# Reshaping a nanobody surface against the assembly factor SdhE

The target is SdhE from Sphingobium, a small protein that helps load the FAD cofactor onto succinate dehydrogenase. The binder is a nanobody of 113 residues. Both chains are numbered sequentially as shown, so the nanobody numbers do not follow an antibody scheme.

Target sequence: MDQDQRLKRLEFRAWHRGTREADYLMGGFFDAHAPRWGEAEIAWFERLLEEDDVDIMAWAMDMQPVPQAFDGPLMQAMQVLDYVPLPGSPESRKH

Starting nanobody: QVQLQESGGGLVQAGGSLRLSCAASGNTSGIKVMGWYRQAPGKEREFVAAISNIGLTVYADSVKGRFTISRDNAKNTVYLQMNSLKPEDTAVYYCASGSRKYWGQGTQVTVSS

A model of the two together, with the target as the first chain:
């Protein structure tokens, strides 16, 4: 699967987590950061999205310790939380 | 330099409700997230729920649908509404800030069968 196909799959997975909060966090992060990603970042996010949403969100909110496997610059960026869209805003994706 | 103070704990029958409060004071300007943990006797402290300064919430699976976290930014206070309480919810509940740097002293919640 080439990187373009992987990015399309990641966009879908990030925006279809099953709750508004998880969609907004993971989908918003993808939209804001994925244009700058190379292979390492794509692979990191692919692994992250295999984890339970509660854990991902608690790590991103810095309320549970981040596992060593996910610690690093992308998780630090995820913890900034400035990419989460406001409900109903024009910036929200149609999902 | 930040103090967190919990209130609202107590004894309640199974199926009942309690509302916990956590008031933050001091230099709170850098706190983006506040949340709740609990620790039952002989168990490790576990995450319960958290809320960000913009209203993003997350809940542990064991409390989802029964507990609701909310925030009053003007009062720097976070609330945990606990409904349909079970004996398994018996624990000391701690308020904590993001990064887990600041903690309250804890409030006891006891759910009798």
């Amino acid at each position: 699967m080439d990187q373009d196909q992987r990015l399309k799959r990641l966009e879908f997975r990030a925006w279809h987590r099953g709750t508004r909060e998880a969609d907004y966090l993971m989908g918003g992060f993808f939209d804001a950061h994925a244009p700058r990603w190379g292979e390492a970042e794509i692979a990191w996010f692919e692994r992250l999205l295999e984890e339970d949403d509660v854990d991902i969100m608690a790590w991103a909110m810095d309320m549970q310790p981040v596992p060593q496997a996910f610690d690093g610059p992308l998780m630090q960026a995820m913890q900034v939380l400035d990419y989460v869209p406001l409900p109903g805003s024009p910036e929200s994706r149609k999902h | 330099q930040v103090q967190l103070q919990e209130s609202g704990g107590g004894l309640v029958q199974a199926g009942g409700s309690l509302r916990l409060s956590c008031a933050a004071s001091g230099n709170t300007s850098g706190i983006k997230v506040m949340g709740w943990y609990r620790q039952a006797p002989g168990k490790e402290r576990e995450f319960v729920a958290a809320i960000s300064n913009i209203g993003l919430t997350v809940y542990a699976d064991s409390v989802k649908g029964r507990f609701t976290i909310s925030r009053d930014n003007a009062k720097n206070t976070v609330y945990l509404q606990m409904n349909s309480l079970k004996p398994e919810d018996t624990a000391v509940y701690y308020c904590a800030s993001g990064s887990r740097k600041y903690w309250g002293q804890g409030t006891q919640v006891t759910v009798s069968s």

Structures and outcomes alike are computed, not measured: each effect comes from comparing the interface scores that a structure prediction model gives to two designs. Whether any of these nanobodies really binds is unknown.

The site on SdhE combines helical residues (Glu21, Leu25, Val54, Met57, Ala58, Met61, Gln79, Val80) with loop residues (Asp62, Met63, Gln64, Pro65, Leu81, Val84). It is mostly apolar and rich in methionine, with acidic groups at Glu21 and Asp62.

In the starting model, CDR2 of the nanobody supplies much of the greasy contact. Its Val58 sits against target Val54, Met57 and Met61, its Leu56 against Glu21 and Met57, its Ile54 against Val84, and its Ala50 against Met63. From CDR1, Val33 meets Met61 and Met63, while the Lys32 side chain hydrogen-bonds to the backbone of Val80. Framework residues Tyr37 and Phe47 cover Met63, and Tyr37 also hydrogen-bonds to its backbone. In CDR3, Ser99 pairs backbone to backbone with Asp62, and Arg100 forms a salt bridge with that same aspartate.

Each round below alters the template, meaning the best design so far.

## Round 1: Val33→Ala/Ser52→Met

Two nanobody positions change together. Val33, in CDR1, rests against target Met61 and Met63; Ser52, in CDR2, has only marginal contact with Met61 and Leu81. The double mutant is inferior by the score, so the starting design remains the template. Met52 does reach Met61, Leu81 and Val84, but Ala33 keeps only Met61, and neighbouring Ala50 loses its contact with Met63. The thinner cover over Met63 may outweigh what Met52 gains, though the pair cannot be separated here.

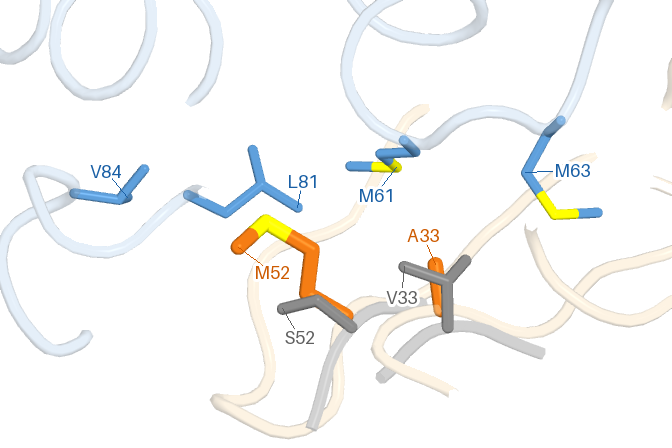
Close-up of Val33→Ala/Ser52→Met, with the old side chains in gray, the new ones in orange and target residues Met61, Met63, Leu81 and Val84 in blue. Dashes in these pictures mark polar contacts in a single prediction; some don't hold up in repeat predictions, and the text doesn't count them.

## Round 2: Asn53→Asp/Ile54→Phe

Both mutations lie in CDR2. Asn53 makes no lasting contact with the target, while Ile54 rests against Val84. This pair is expected to enhance affinity, and it becomes the new template. Phe54 now covers Leu81 as well as Val84, and Leu56 picks up Met61; Asp53 still touches nothing. The larger apolar ring probably suits this greasy patch better, but the two mutations arrive together, so the credit stays shared.

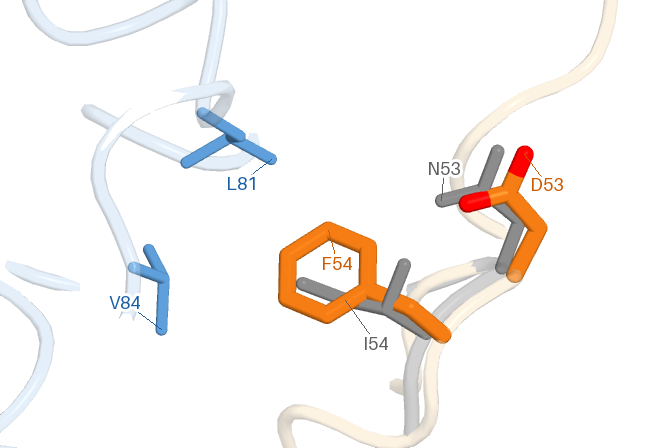
Close-up of Asn53→Asp/Ile54→Phe, with target residues Leu81 and Val84.

## Round 3: Ser52→Thr

Ser52 returns, this time alone and with a smaller replacement. In the template its side chain only grazes Met61. Computed binding goes up, and Thr52 is carried forward. The new residue makes firm contact with Met61, and the likely reason is simple: threonine has one more methyl group than serine to offer an apolar neighbour.

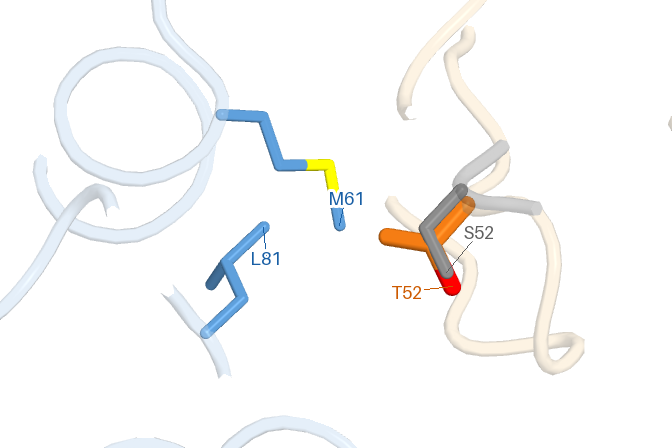
Close-up of Ser52→Thr, with target residues Met61 and Leu81.

## Round 4: Thr52→Met/Arg100→Leu

Thr52 touches Met61. Arg100, in CDR3, does much more in the template: it forms a salt bridge with Asp62, hydrogen-bonds to that residue's backbone, and lies against Met63, Gln64 and Pro65. The double mutant is expected to be a far weaker binder, and the template stands. The model no longer places the interface with confidence, so there are no new contacts to interpret. Losing the charge pairing with Asp62 may contribute, but the result cannot be assigned to either mutation.

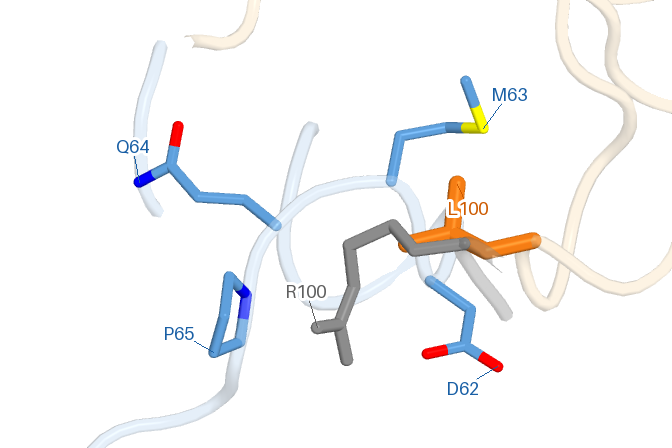
Close-up of Arg100→Leu from this round, with target residues Asp62, Met63, Gln64 and Pro65.

## Round 5: Gly98→Ala

Gly98 lies in CDR3, just before Ser99, and comes only marginally close to Met61, Asp62 and Met63. Replacing it with alanine leaves computed binding about level, and the template is kept. Ala98 makes no lasting contact of its own, while Ser99 gains a hydrogen bond to Asp62. An extra methyl group is a small change, and it seems to be tolerated here without paying its way.

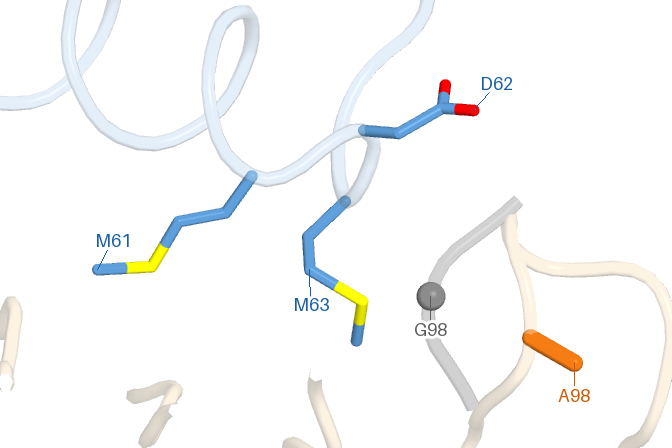
Close-up of Gly98→Ala, with target residues Met61, Asp62 and Met63.

## Round 6: Met34→Leu

Met34 belongs to CDR1 and has no more than a glancing contact with Met63. By the score, the leucine version is neither superior nor inferior to any meaningful degree, so the template does not change. Leu34 has the same slight contact with Met63. One apolar side chain has replaced another of similar size at the margin of the interface, which fits a neutral result.

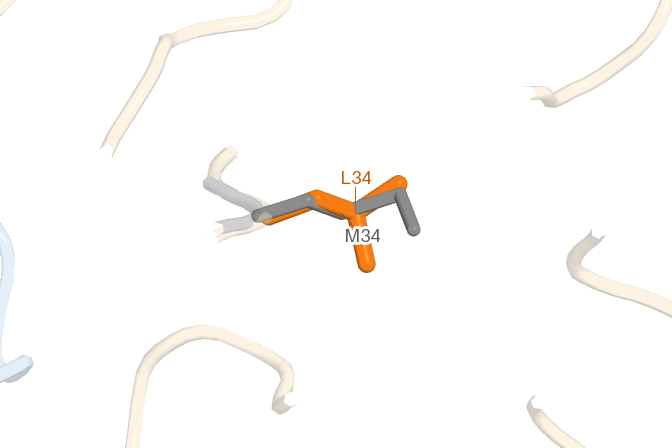
Close-up of Met34→Leu, with no target residue close enough to be drawn.

## Round 7: Lys101→Thr

Lys101 follows Arg100 in CDR3 but makes no lasting contact with SdhE. Its replacement by threonine is expected to leave affinity roughly where it was, and the template carries on unaltered. Thr101 makes no contact either. The positive charge at this position appears to contribute little to the modelled interface.

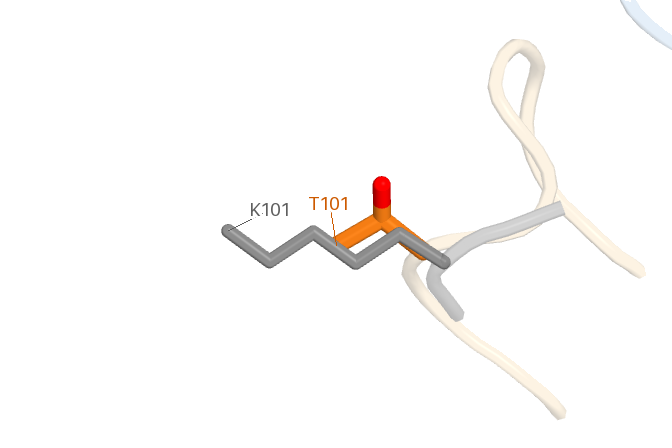
Close-up of Lys101→Thr, with no target residue close enough to be drawn.

## Round 8: Gly98→Ala/Lys101→Thr

This round joins two CDR3 mutations already seen singly. In the template, Gly98 is a marginal neighbour of Met61, Asp62 and Met63, and Lys101 is not in contact. Computed binding again holds steady, and the template stays. Neither new residue settles against the target. Between them, Ser99 exchanges its backbone pairing with Asp62 for a hydrogen bond and closer contact with the same residue. One polar interaction with Asp62 may simply be compensating for another.

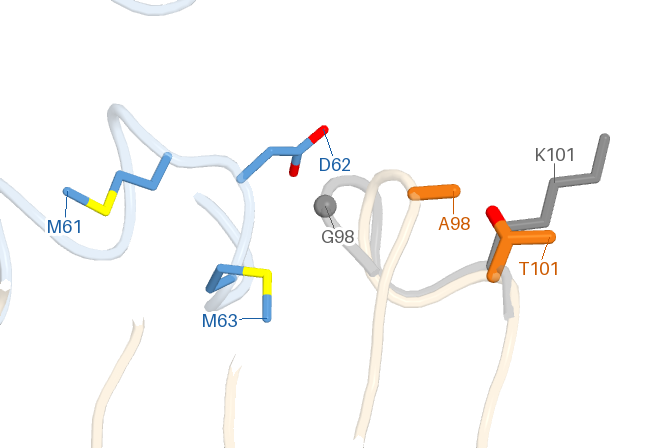
Close-up of Gly98→Ala/Lys101→Thr, with target residues Met61, Asp62 and Met63.

## Round 9: Phe54→Tyr

In the current template, Phe54 lies in a broad patch made of Leu81, Val84, Leu86, Ser89 and Pro90. Tyrosine keeps the aromatic ring and adds a hydroxyl group. The mutation is expected to reduce affinity sharply, and Phe54 is retained. Tyr54 hydrogen-bonds to the backbone of Leu81 and still meets Val84 and Leu86, but its contacts with Ser89 and Pro90 disappear. Placing a polar hydroxyl in a largely apolar patch probably costs more than the hydrogen bond returns.

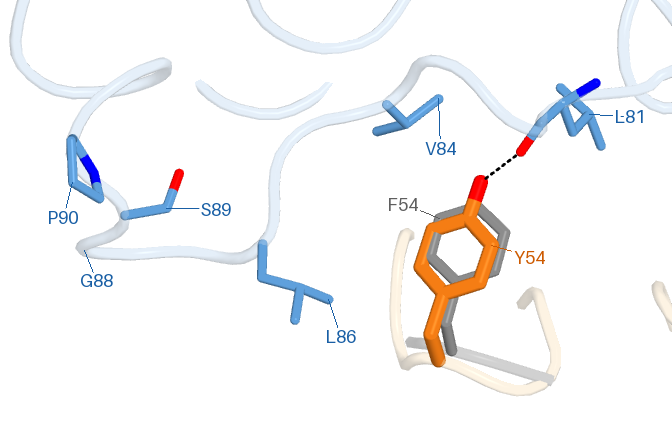
Close-up of Phe54→Tyr, with target residues Leu81, Val84, Leu86, Gly88, Ser89 and Pro90.

## Round 10: Met34→Leu/Lys101→Thr

Here the CDR1 and CDR3 mutations from rounds 6 and 7 are combined. Met34 only skims Met63, and Lys101 does not touch the target. The pair scores on a par with the template, which is not replaced. Leu34 loses even the slight contact with Met63, and Thr101 remains out of reach. Since neither position carries much of the interface, little change is to be expected.

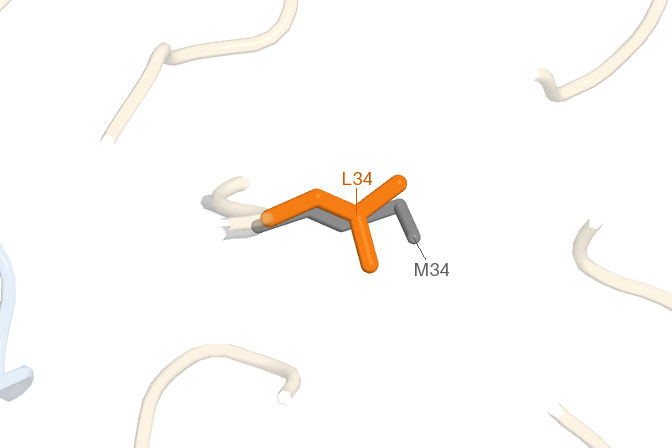
Close-up of Met34→Leu from this round, with no target residue close enough to be drawn.

## Round 11: Val58→Arg/Ser97→Asp

Val58 sits in CDR2 against Val54, Met57 and Met61, in a wholly apolar setting. Ser97, in CDR3, is at most a distant neighbour of Met63. Together, the two charged replacements make the design much inferior by the score, and the template survives. The interface is no longer modelled with confidence, so the contacts cannot explain the drop. A charged arginine is a poor chemical match for the surroundings of Val58, but the part played by Asp97 remains unresolved.

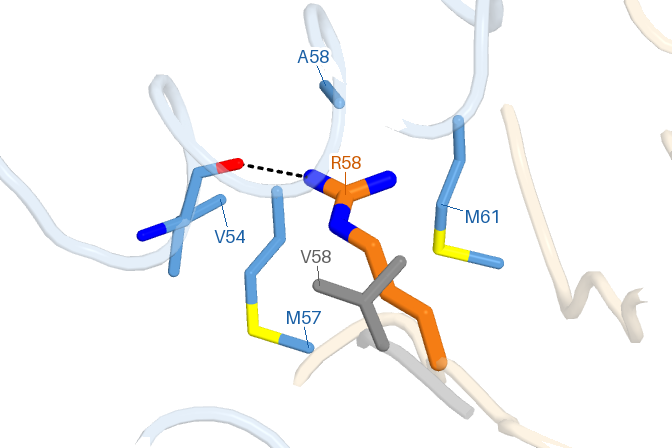
Close-up of Val58→Arg from this round, with target residues Val54, Met57, Ala58 and Met61.

## Round 12: Val33→Ala/Arg100→Leu

Two mutations return in a new pairing. Val33 contacts Met61 and Met63; Arg100 holds its salt bridge to Asp62, its hydrogen bond to the Asp62 backbone, and its contacts with Met63, Gln64 and Pro65. The combination is expected to be a stronger binder and becomes the template. Ala33 keeps Met63 only, and Leu100 keeps all three of its neighbours without the polar links. The Ser99 backbone gains a hydrogen bond to Asp62, while Tyr37 and Phe47 lose their apolar contact with Met63. The contact list, with losses on both sides, does not plainly explain the gain. It does suggest that the salt bridge is dispensable in this setting.

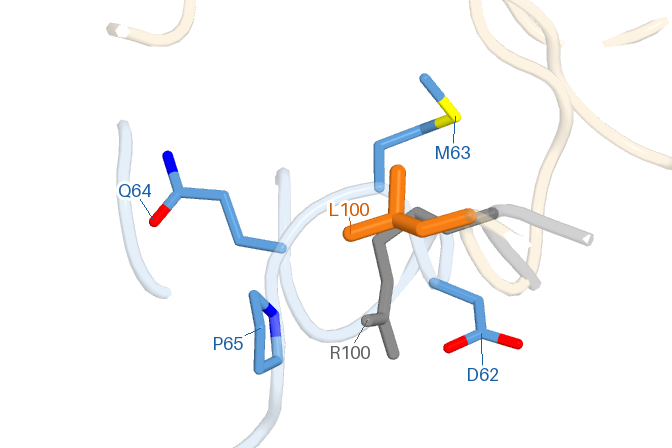
Close-up of Arg100→Leu from this round, with target residues Asp62, Met63, Gln64 and Pro65.

## Round 13: Ala33→Phe

Position 33 now holds a small alanine resting against Met63. Phenylalanine puts a large aromatic ring in its place. Computed binding goes down steeply, and Ala33 stays. No reliable arrangement of the interface emerges, so there are no contacts to compare. A bulky, rigid ring may be hard to accommodate at this point.

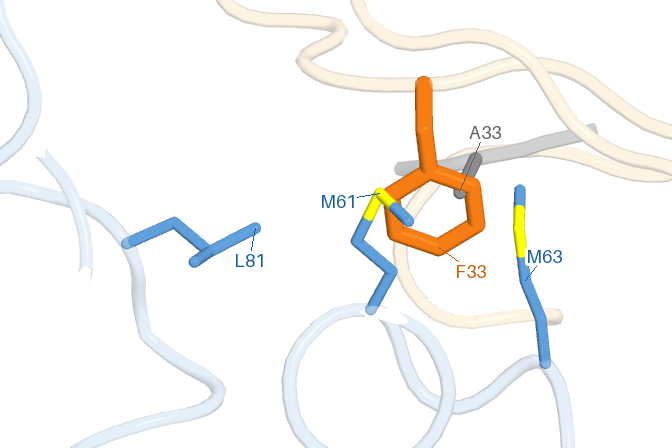
Close-up of Ala33→Phe, with target residues Met61, Met63 and Leu81.

## Round 14: Ala33→Arg

The same alanine, with its single neighbour Met63, is exchanged for a long, charged side chain. The score barely separates this variant from the template, which is retained. Arg33 meets Met61, Met63 and Leu81 and hydrogen-bonds to the backbone of Gln79. Elsewhere, Lys32 loses its hydrogen bond to the backbone of Val80, Leu56 its contact with Leu25, and Leu100 its contact with Gln64. Gains and losses probably offset each other. Size alone therefore does not rule out a residue here; arginine's flexibility may help it fit where phenylalanine does not.

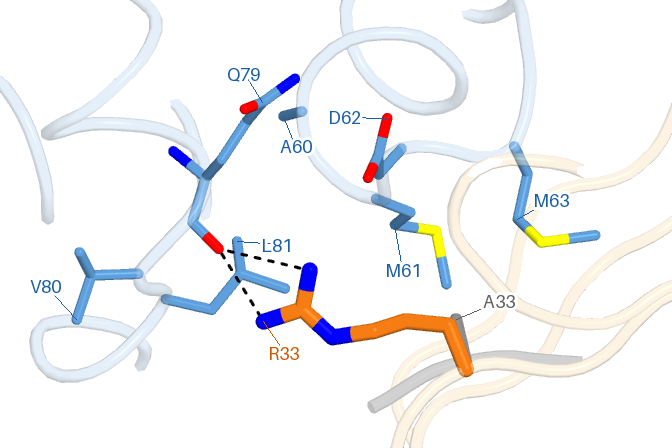
Close-up of Ala33→Arg, with target residues Ala60, Met61, Asp62, Met63, Gln79, Val80 and Leu81.

## Round 15: Leu100→Gln

Leu100 lies against Met63, Gln64 and Pro65. Glutamine is of comparable size but polar and uncharged. Predicted affinity is essentially unchanged, and the template keeps its leucine. Gln100 holds the same three neighbours and adds a hydrogen bond to the backbone of Asp62. That bond may do no more than repay the cost of burying a polar group.

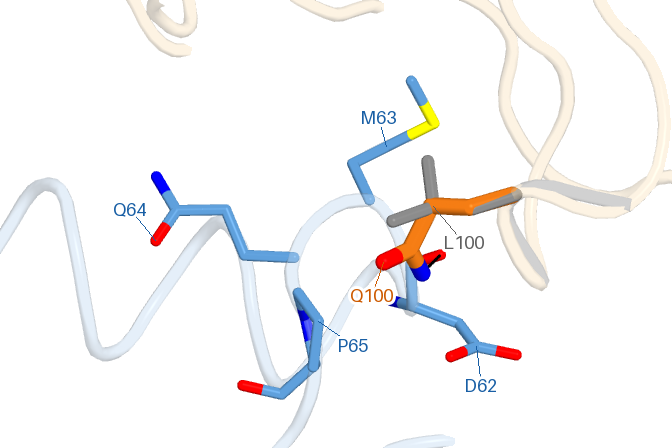
Close-up of Leu100→Gln, with target residues Asp62, Met63, Gln64 and Pro65.

## Round 16: Ser97→His/Gly98→Ile

Two adjacent CDR3 residues become larger. Ser97 is only loosely near Met63, and Gly98 has slight contact with Met61, Asp62 and Met63. The pair is expected to reduce affinity, so the template is unchanged. His97 and Ile98 make only slight contacts themselves. Meanwhile Phe47 loses Gln64, Leu100 loses Met63, and the Ser99 backbone loses its hydrogen bond to Asp62. The added bulk may disturb better-placed neighbours, though which residue is responsible cannot be told.

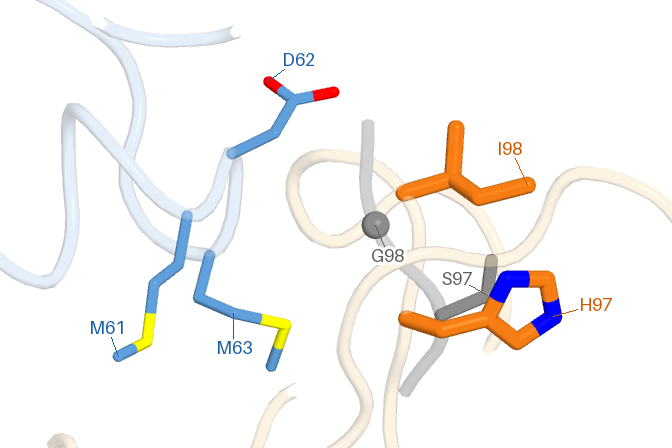
Close-up of Ser97→His/Gly98→Ile, with target residues Met61, Asp62 and Met63.

## Round 17: Ser97→Leu

Ser97 changes alone, from a small polar residue with a faint contact to Met63 into a larger apolar one. By the score the two versions are practically equal, and the template is not displaced. Leu97 remains only loosely near Met63, while Ala33 gains contact with Met61. The position seems to lie too far towards the edge for the extra apolar surface to matter much.

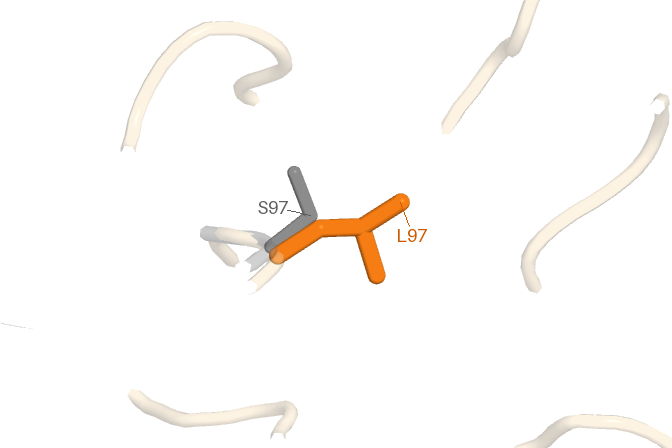
Close-up of Ser97→Leu, with no target residue close enough to be drawn.

## The best design and what this target wants

The best design is the one from round 12. It differs from the start by Val33→Ala, Ser52→Thr, Asn53→Asp, Ile54→Phe and Arg100→Leu, and by the score it is far superior to the starting nanobody.

Final nanobody: QVQLQESGGGLVQAGGSLRLSCAASGNTSGIKAMGWYRQAPGKEREFVAAITDFGLTVYADSVKGRFTISRDNAKNTVYLQMNSLKPEDTAVYYCASGSLKYWGQGTQVTVSS

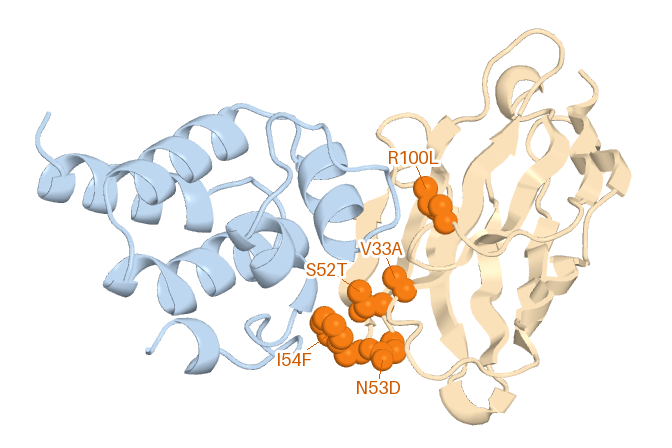
The whole final complex, with the target in pale blue, the binder in pale orange and the side chains that differ from the start as orange spheres.

The predictions favor a binder that meets this site with apolar side chains of well-chosen size, centred on CDR2. Position 54 calls for phenylalanine, facing Leu81 and Val84; adding a hydroxyl there is strongly disfavored. Its advantage over isoleucine is less certain, because Asp53 came with it. At position 52, threonine against Met61 is preferred to serine, while methionine appears only in two unsuccessful pairs. Val58 and Leu56 fill the apolar ground around Met57 and Met61. Leu56 was never varied, and arginine at 58 was tried only alongside Asp97, but charge there looks unwise.

Position 33 accepts alanine or arginine but not phenylalanine. Position 100 can be leucine or glutamine once Ala33 is present, so a salt bridge to Asp62 does not seem essential. The benefit of moving from Val33 and Arg100 to Ala33 and Leu100 belongs to the pair, and Leu100 fared badly beside Met52 and Val33.

Several polar links persist in the final model and were never tested directly: Lys32 to the backbone of Val80, Tyr37 to the backbone of Met63, and the backbone of Ser99 to Asp62. Keeping them is the cautious choice. Positions 34 and 101 appear neutral to the changes tried, as do 97 and 98 to single, modest ones, but enlarging 97 and 98 together is best avoided.